Substitutions in an antibody Fv directed at Group-Specific protein

Target, Group-Specific protein: MNMKKMIETIEATKMTDEELSIAHLHQKLVKLYSQKNVAHYTELLKYILSLSVQLDLHFVLKYFGVRPVVAIDERMQFQEIFKCLANKDDNGEWFLNFVSLYVGLIVVLHFDEKVIERSFFDDMVVGKGNEV

Starting Fv, numbered sequentially along each chain: VH: EVQLVQSGAEVKKPGSSVKVSCKASGYAFEYLFLHWVRQAPGQSLEWIGYIDPGNGTTDYNQKFKNRATLTVDNPTNTAYMELSSLRSEDTAFYYCVNQTIFFTYWGQGTLVTVSS VL: DIQLTQSPSTLSASVGDRVTITCRASESDGESEESFFTWFQQKPGKAPKLLMYAGRLRSSGVPSRFSGSGSGTEFTLTISSLQPDDFATYYCQQTKDKKDSFGQGTKVEVK

Co-folded model of the target and the binder:
Amino acid sequence: MNMKKMIETIEATKMTDEELSIAHLHQKLVKLYSQKNVAHYTELLKYILSLSVQLDLHFVLKYFGVRPVVAIDERMQFQEIFKCLANKDDNGEWFLNFVSLYVGLIVVLHFDEKVIERSFFDDMVVGKGNEV
Amino acid sequence: EVQLVQSGAEVKKPGSSVKVSCKASGYAFEYLFLHWVRQAPGQSLEWIGYIDPGNGTTDYNQKFKNRATLTVDNPTNTAYMELSSLRSEDTAFYYCVNQTIFFTYWGQGTLVTVSS
Amino acid sequence: DIQLTQSPSTLSASVGDRVTITCRASESDGESEESFFTWFQQKPGKAPKLLMYAGRLRSSGVPSRFSGSGSGTEFTLTISSLQPDDFATYYCQQTKDKKDSFGQGTKVEVK
Repeated sequence: MNMKKMIETIEATKMTDEELSIAHLHQKLVKLYSQKNVAHYTELLKYILSLSVQLDLHFVLKYFGVRPVVAIDERMQFQEIFKCLANKDDNGEWFLNFVSLYVGLIVVLHFDEKVIERSFFDDMVVGKGNEV
Repeated sequence: EVQLVQSGAEVKKPGSSVKVSCKASGYAFEYLFLHWVRQAPGQSLEWIGYIDPGNGTTDYNQKFKNRATLTVDNPTNTAYMELSSLRSEDTAFYYCVNQTIFFTYWGQGTLVTVSS
Repeated sequence: DIQLTQSPSTLSASVGDRVTITCRASESDGESEESFFTWFQQKPGKAPKLLMYAGRLRSSGVPSRFSGSGSGTEFTLTISSLQPDDFATYYCQQTKDKKDSFGQGTKVEVK
């Protein structure tokens, strides 16, 4: 999954200055937990990558890449993700850990990275000439 | 978090081989990316190579590529570094290291002593 | 492959001093932001401990007196007010195409 291109797209579109928050992150995660589909995954992924820019952590994701952190099953994966949100630190390591666990969800939910990547960029198309 | 536990210290004769083990726990082994690094007494760190347990892909520092062999045993969550044709200059601490985008987790190290 | 050179190799300092250690790469690893350096602290008989990553980010539990800055082929580690616990050897590291390179180390000694 091409994190660099995804983040560059978010930066170029100048996402609204809406305050991004951990509370909203948590709410979207519960939504995904309740209905585990590509649309909910992609919506939260966009939120997470937008939050990375606000936190000034996006350069780590763009240039180091993301290795998934994969628990033994879906239940444990979500448990680790919620635990990560509960143990926020001041230096942003919680967020970087959260991203690795979130990418690991692709594996345990048996999603296709190509489908998610396509869904992300399709949602980011604003408008041009004949396609608006 | 990932925990890396290495095998114990070894004393070897020149010309022999050593095989150091690194048992990983905490997460799915096939998604860990493992490096091997050594440090001779009073010297800098030297990168030996890496292995991806998910597909068995390896790459080596040129200095070691004819003598070092990195392998994994996925059922036991264990990585191995074998170094052959040992010389006294190979006396060092040998470390397995997991490097994610955020963290580097080091094993406790394995002292390999090569002496006549 | 990338060669990393640290300066100085040895540094004598007193508690309270400002300490600066420089790491230079022999070449850029592609883009201006890809030359991120990792810093390790090592004390005798111990494994290296992650100190800084991505050039300027502190690892969990690392005191705020440690900071990193730089870009391209040069990064610096600064200790704003040296403490007794900071006498150690410091290594920079960089990964390019999954290959690791380490600097030769900088030993910070009590004066």

All structures and binding outcomes described here are computational predictions, and none has been measured.

With heavy T100V and light F36Y, engagement with the target likely intensifies relative to the starting Fv. Heavy Thr100 in CDR-H3 has no stable partner, whereas the similarly sized but nonpolar valine rests against target Val69, a plausible source of the gain. Light Tyr36 in CDR-L1 keeps the phenylalanine's contacts with target Phe59, Tyr63 and Phe64. This mutant becomes the template, the design on which further substitutions are made.

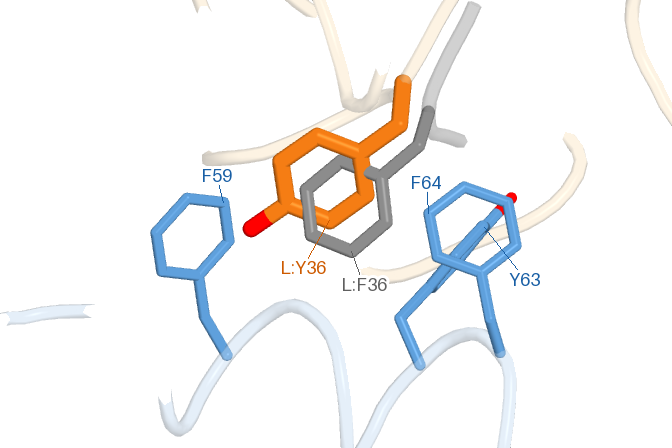
Light F36Y beside target Phe59, Tyr63 and Phe64, with the old side chain gray, the new one orange and target residues blue. The close-ups each come from a single predicted structure, whose polar contacts are dashed; only those that persist from model to model count as bonds in the text.

With heavy A28L, P53A and F102P and light D29A installed, the Fv is predicted to be a superior binder. Heavy Leu28 in CDR-H1 keeps the backbone hydrogen bond to target Val70 and extends its packing to target Ile72. Heavy Pro102 gives up target Val60 and Phe64, and heavy position 53 remains out of contact. Light Ala29 loses a hydrogen bond to target Tyr63, but light Glu31 now engages target Tyr63 and Lys4. All four substitutions enter the template, their separate contributions unresolved.

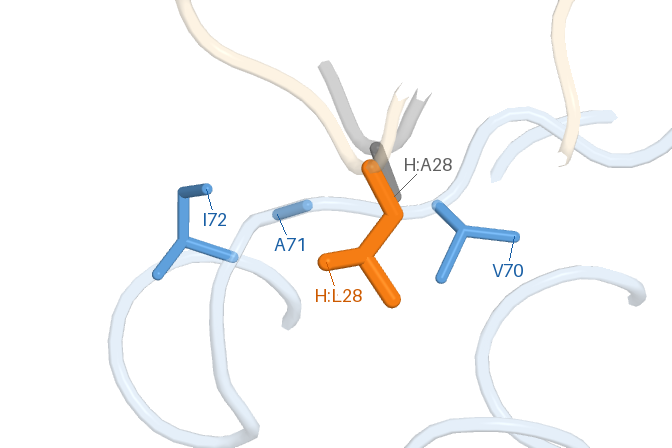
Heavy A28L beside target Val70, Ala71 and Ile72.

For heavy V100G and I101T, predicted binding is greatly weakened relative to the template. Heavy Thr101 retains the isoleucine's contacts with target Val66 and Leu96 and adds hydrogen bonds to target Gly65 and Ser100. Heavy Gly100, however, has no side chain to cover target Val69, and heavy Leu28 leaves target Ile72. The new polar contacts apparently cannot replace this packing.

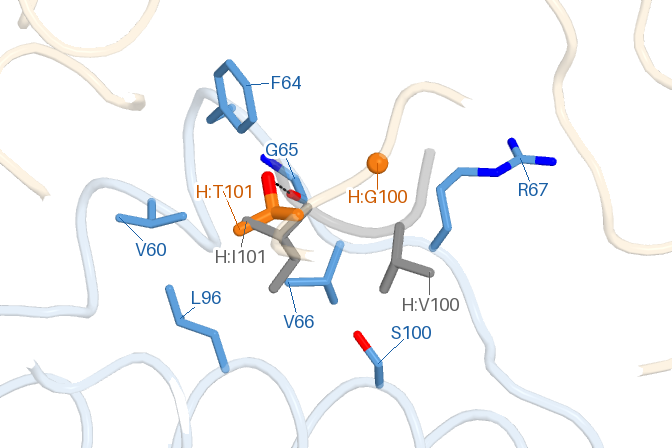
Heavy V100G and I101T near target Gly65, Val66, Leu96 and Ser100.

Heavy F33Y and V100R with light Y36F are predicted to lower affinity sharply. Heavy position 33 still lies against target Arg67. Heavy Arg100 keeps target Val69 and hydrogen-bonds to target Asn97, but brings charge to a hydrophobic contact. Light Phe36 lacks the hydroxyl that, in this template, bonds to the backbone of target Tyr63. Either effect could contribute, and the template is retained.

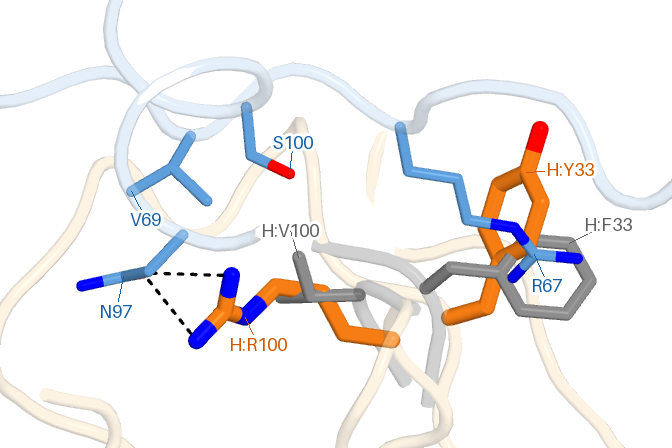
Heavy V100R and F33Y near target Arg67, Val69 and Asn97.

The expected effect of heavy I101G and light K98P on affinity is strongly detrimental. Heavy Gly101 forfeits the isoleucine's packing against target Val66 and Leu96. Light Pro98 in CDR-L3 removes a positive charge near target Arg67, which should be favorable, although proline may distort the loop. The two effects cannot be separated, and the mutant is discarded.

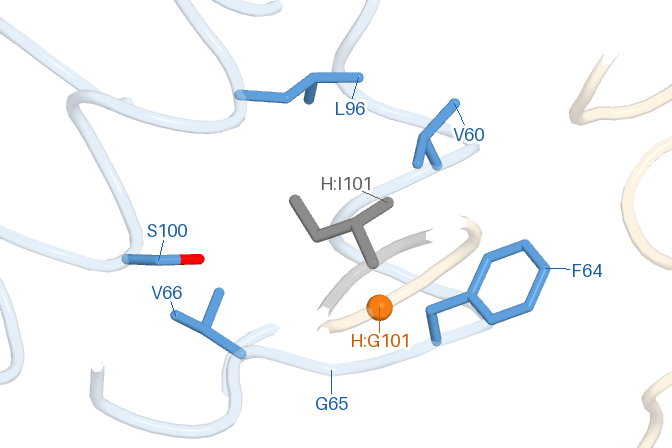
Heavy I101G near target Phe64, Val66 and Leu96.

Introduced into the template, heavy I101G with light R56H and S60D produces a predicted loss in binding. Heavy Gly101 again sheds packing, while the backbones of heavy Tyr31 and Leu32 gain hydrogen bonds to target Arg67. In CDR-L2, light His56 loses the arginine's salt bridge to target Asp56, and light Asp60 places a like charge near target Asp89. Both changes probably suit this acidic surface poorly.

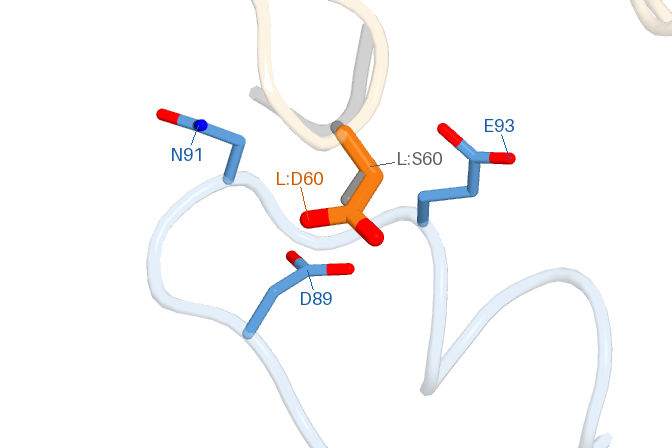
Light S60D near target Asp89, Asn91 and Glu93.

The heavy N55E and I101G mutant likely engages the target more strongly, and becomes the template. Heavy position 55 in CDR-H2 has no lasting contact before or after. Heavy Gly101 only grazes target Phe64 and Gly65, and the backbone bonds from heavy Tyr31 and Leu32 to target Arg67 appear again. Glycine may let CDR-H1 settle against the target, but its differing outcomes suggest that the accompanying substitutions matter greatly.

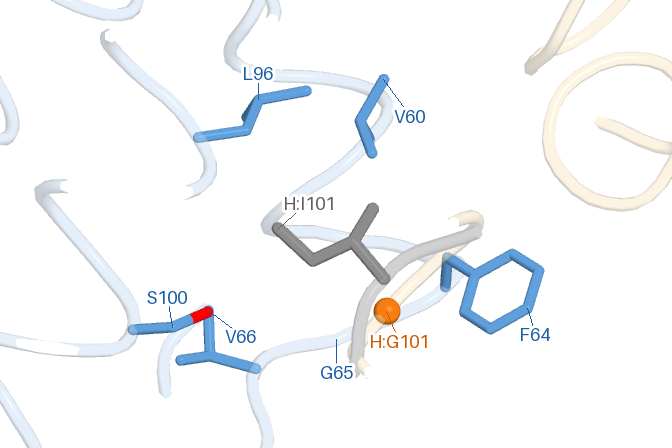
Heavy I101G near target Phe64, Gly65, Val66 and Leu96.

Carrying heavy Y31E, D52N and Y105D and light S60P, the Fv is predicted to be a far inferior binder. It cannot be placed reliably on the target, so its contacts are unknown. In the template, heavy Tyr31 covers target Pro68, Val70 and Val107, heavy Asp52 pairs with target Arg67, and heavy Tyr105 is peripheral. The light Ser60 backbone bonds to target Glu93. Losing the ring at heavy 31, the charge at heavy 52 or the amide hydrogen at light 60 could each be costly.

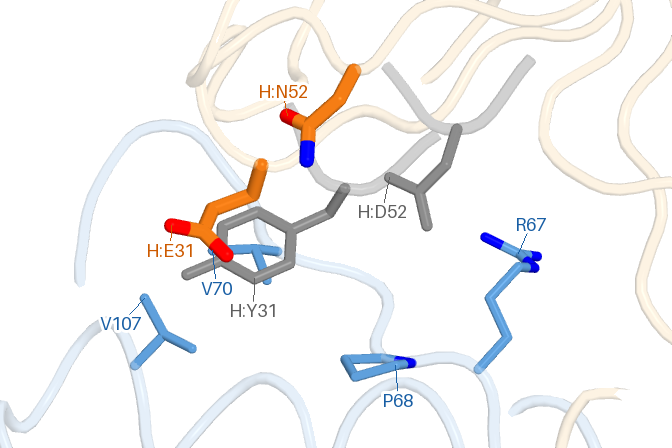
Heavy Y31E and D52N with target Arg67, Pro68, Val70 and Val107.

For heavy Y31D and F33E with light Y36L and S59L, computed binding is much weaker than the template's. Again no dependable binding mode emerges. Acids replace rings that lie against the target around Arg67 and Pro68, and the leucine side chains cannot reproduce hydrogen bonds to target Tyr63 and Glu93. Loss of aromatic packing is a plausible cause.

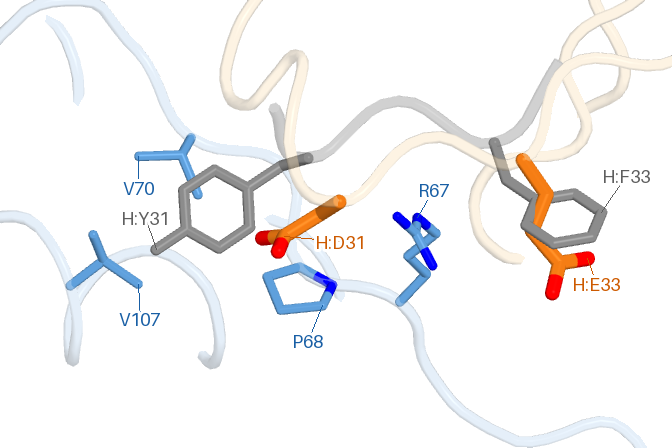
Heavy Y31D and F33E, laid onto the template's pose, with target Arg67, Pro68, Val70 and Val107.

Heavy Y27W with light F37S and S59R is predicted to raise affinity, and all three join the template. Heavy Trp27 trades a hydrogen bond to target Glu80 for broader packing, adding target Glu80 and Leu101 to Val69, Val70 and Ala71. Light Arg59 turns the serine's hydrogen bond with target Glu93 into a salt bridge, complementing the acidic surface. Light position 37 has no persistent contact in either form.

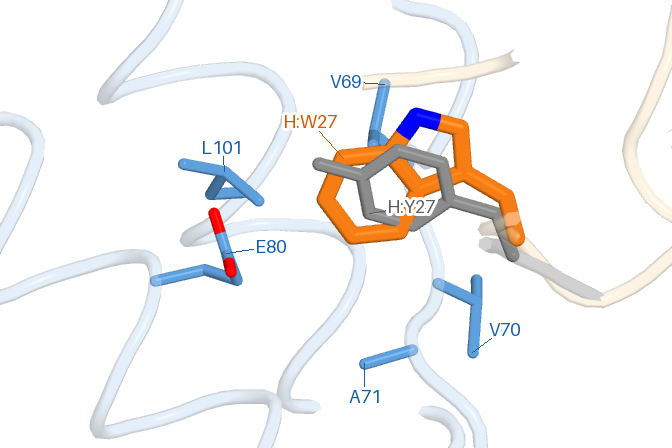
Heavy Y27W among target Val69, Val70, Ala71, Glu80 and Leu101.

The modelled effect of heavy F33Y and Q99R with light S35A and R59Y on affinity is highly detrimental. Light Tyr59 still touches target Glu93 but cannot form the salt bridge, and light Ala35 largely releases target Tyr63. Heavy Tyr33 gains a hydrogen bond to target Arg67 as heavy Leu32 loses its own, and heavy position 99 stays marginal. The missing charge pair may explain part of the decline.

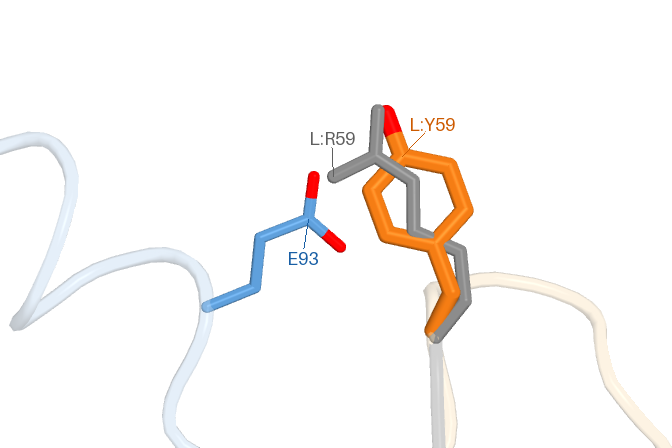
Light R59Y beside target Glu93.

Introduced into the template, heavy W27Y and L32N produce a large predicted loss in binding. Heavy Tyr27 regains the hydrogen bond to target Glu80 but packs only against target Val69, and heavy Asn32 loses the backbone bond to target Arg67. Heavy Leu28, Val100 and Pro102 also shed contacts, suggesting a disturbance across both CDR-H1 and CDR-H3.

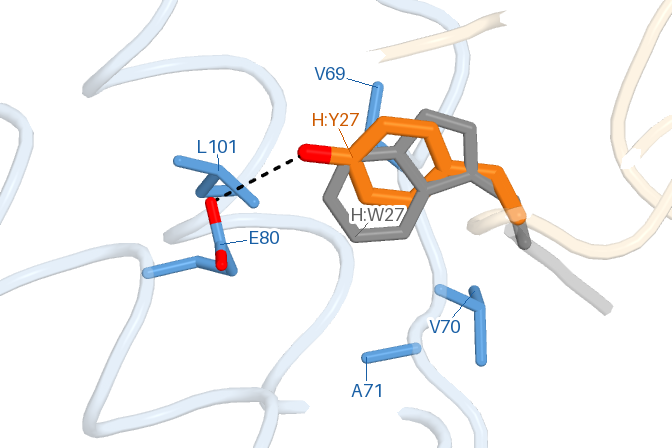
Heavy W27Y among target Val69, Val70, Ala71, Glu80 and Leu101.

With heavy W27Y and light G30S, engagement likely remains about steady, and the template is unchanged. Heavy Tyr27 gives up target Leu101 but keeps target Val69, Val70 and Ala71 and bonds to target Glu80. Light position 30 only brushes target Tyr63 either way. Both rings thus appear acceptable at heavy 27, which implicates L32N in the preceding loss.

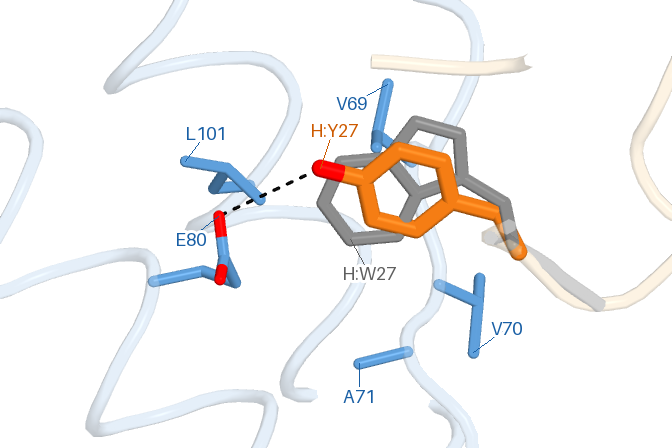
Heavy W27Y beside target Val69, Ala71 and Glu80.

With heavy Y31W and G101E installed, the Fv is expected to be a much poorer binder. Heavy Trp31 reproduces the tyrosine's contacts, while heavy Glu101 sets a carboxylate against target Phe64, which glycine scarcely reaches. Heavy Leu32 loses its bond to target Arg67. Charge on a nonpolar surface is a plausible cause, though the bulkier ring cannot be excluded.

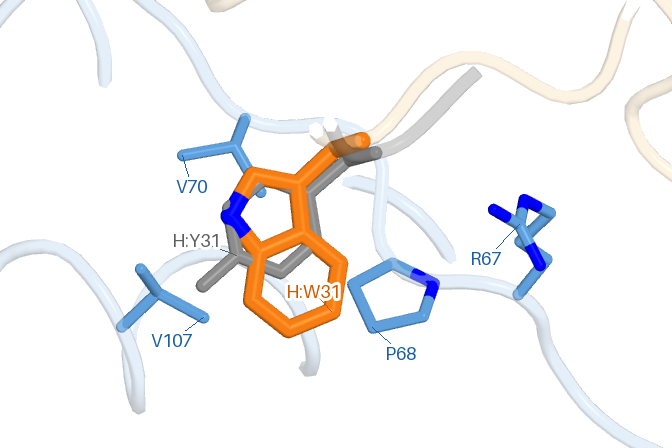
Heavy Y31W beside target Arg67, Pro68, Val70 and Val107.

For heavy L32N and light G30S, predicted binding is weakened relative to the template. Light Ser30 now rests against target Tyr63. Heavy Asn32 bonds to the backbone of target Pro68 in place of the link to target Arg67, and heavy Trp27 loses target Val70, Ala71 and Glu80. Because G30S appeared tolerated earlier, the leucine probably helps hold CDR-H1 in position.

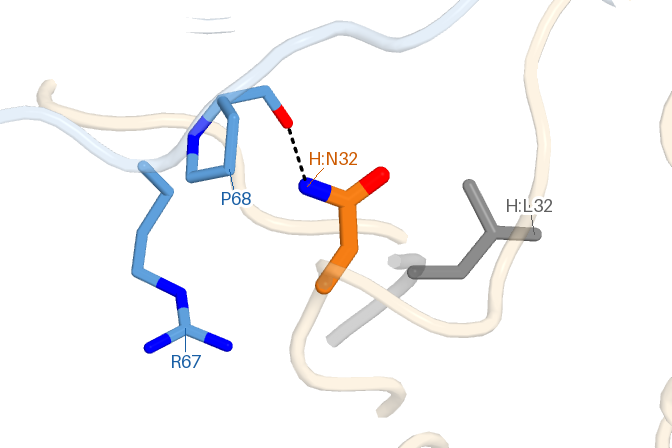
Heavy L32N beside target Arg67 and Pro68.

Heavy P102T and light S60T are predicted to lower affinity substantially. Heavy Pro102, which in this template sits against target Val60 and Phe64, gives way to a threonine contacting target Leu96 and Asn97, and heavy Phe103 leaves target Leu96. Light Thr60 keeps its backbone bond and adds hydrogen bonds to target Asp89 and Glu93. These apparently do not offset the rearranged hydrophobic packing.

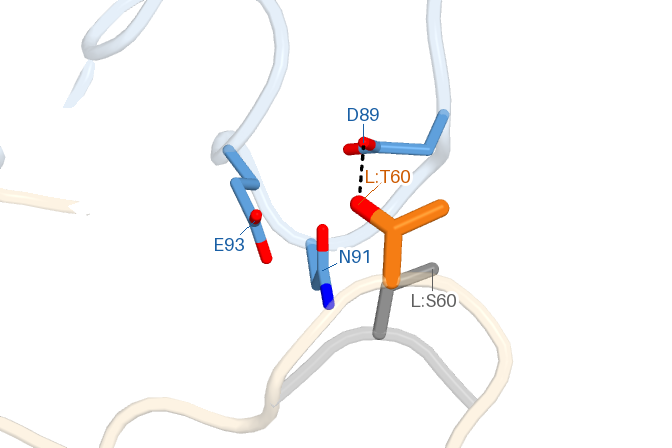
Light S60T near target Asp89, Asn91 and Glu93.

The best design overall carries heavy Y27W, A28L, P53A, N55E, T100V, I101G and F102P with light D29A, F36Y, F37S and S59R. It is predicted to bind far better than the starting Fv, through a confidently modelled interface.

Final Fv: VH: EVQLVQSGAEVKKPGSSVKVSCKASGWLFEYLFLHWVRQAPGQSLEWIGYIDAGEGTTDYNQKFKNRATLTVDNPTNTAYMELSSLRSEDTAFYYCVNQVGPFTYWGQGTLVTVSS VL: DIQLTQSPSTLSASVGDRVTITCRASESAGESEESYSTWFQQKPGKAPKLLMYAGRLRRSGVPSRFSGSGSGTEFTLTISSLQPDDFATYYCQQTKDKKDSFGQGTKVEVK

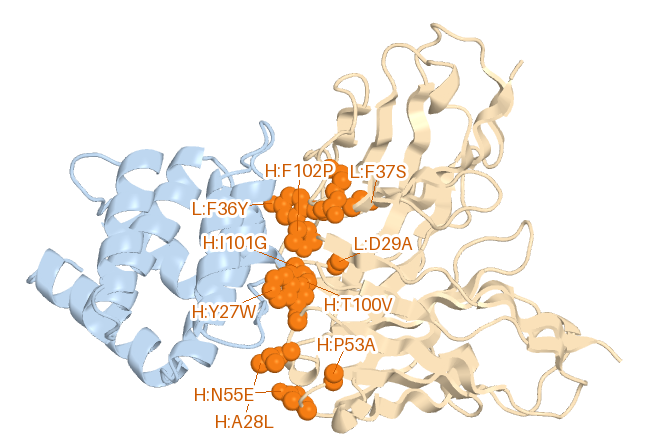
The final complex, with the target pale blue, the Fv pale orange and side chains that differ from the start as orange spheres.

The predictions favor hydrophobic coverage of the target loop from Pro68 to Ile72, using tryptophan or tyrosine at heavy 27 together with heavy Leu28, Tyr31 and Val100. Target Arg67 is held by heavy Phe33, the acidic heavy Asp52 and the backbones of heavy Tyr31 and Leu32. Heavy Pro102 and light Tyr36 cover the aromatic patch around target Phe59, Tyr63 and Phe64, while heavy Phe103 and light Tyr53 meet target Leu96. The acidic target Asp56 and Glu93 are matched by light Arg56 and Arg59, with serine retained at light 60.

Because every mutant combines substitutions, individual preferences remain inferences. The predictions disfavor acids at heavy 31, 33 and 101, asparagine at heavy 32, tyrosine at heavy 33, glycine or arginine at heavy 100, and removal of the CDR-L2 arginines. Glycine at heavy 101 depends on context, and extra hydrogen bonds are generally a poor exchange for established packing or salt bridges.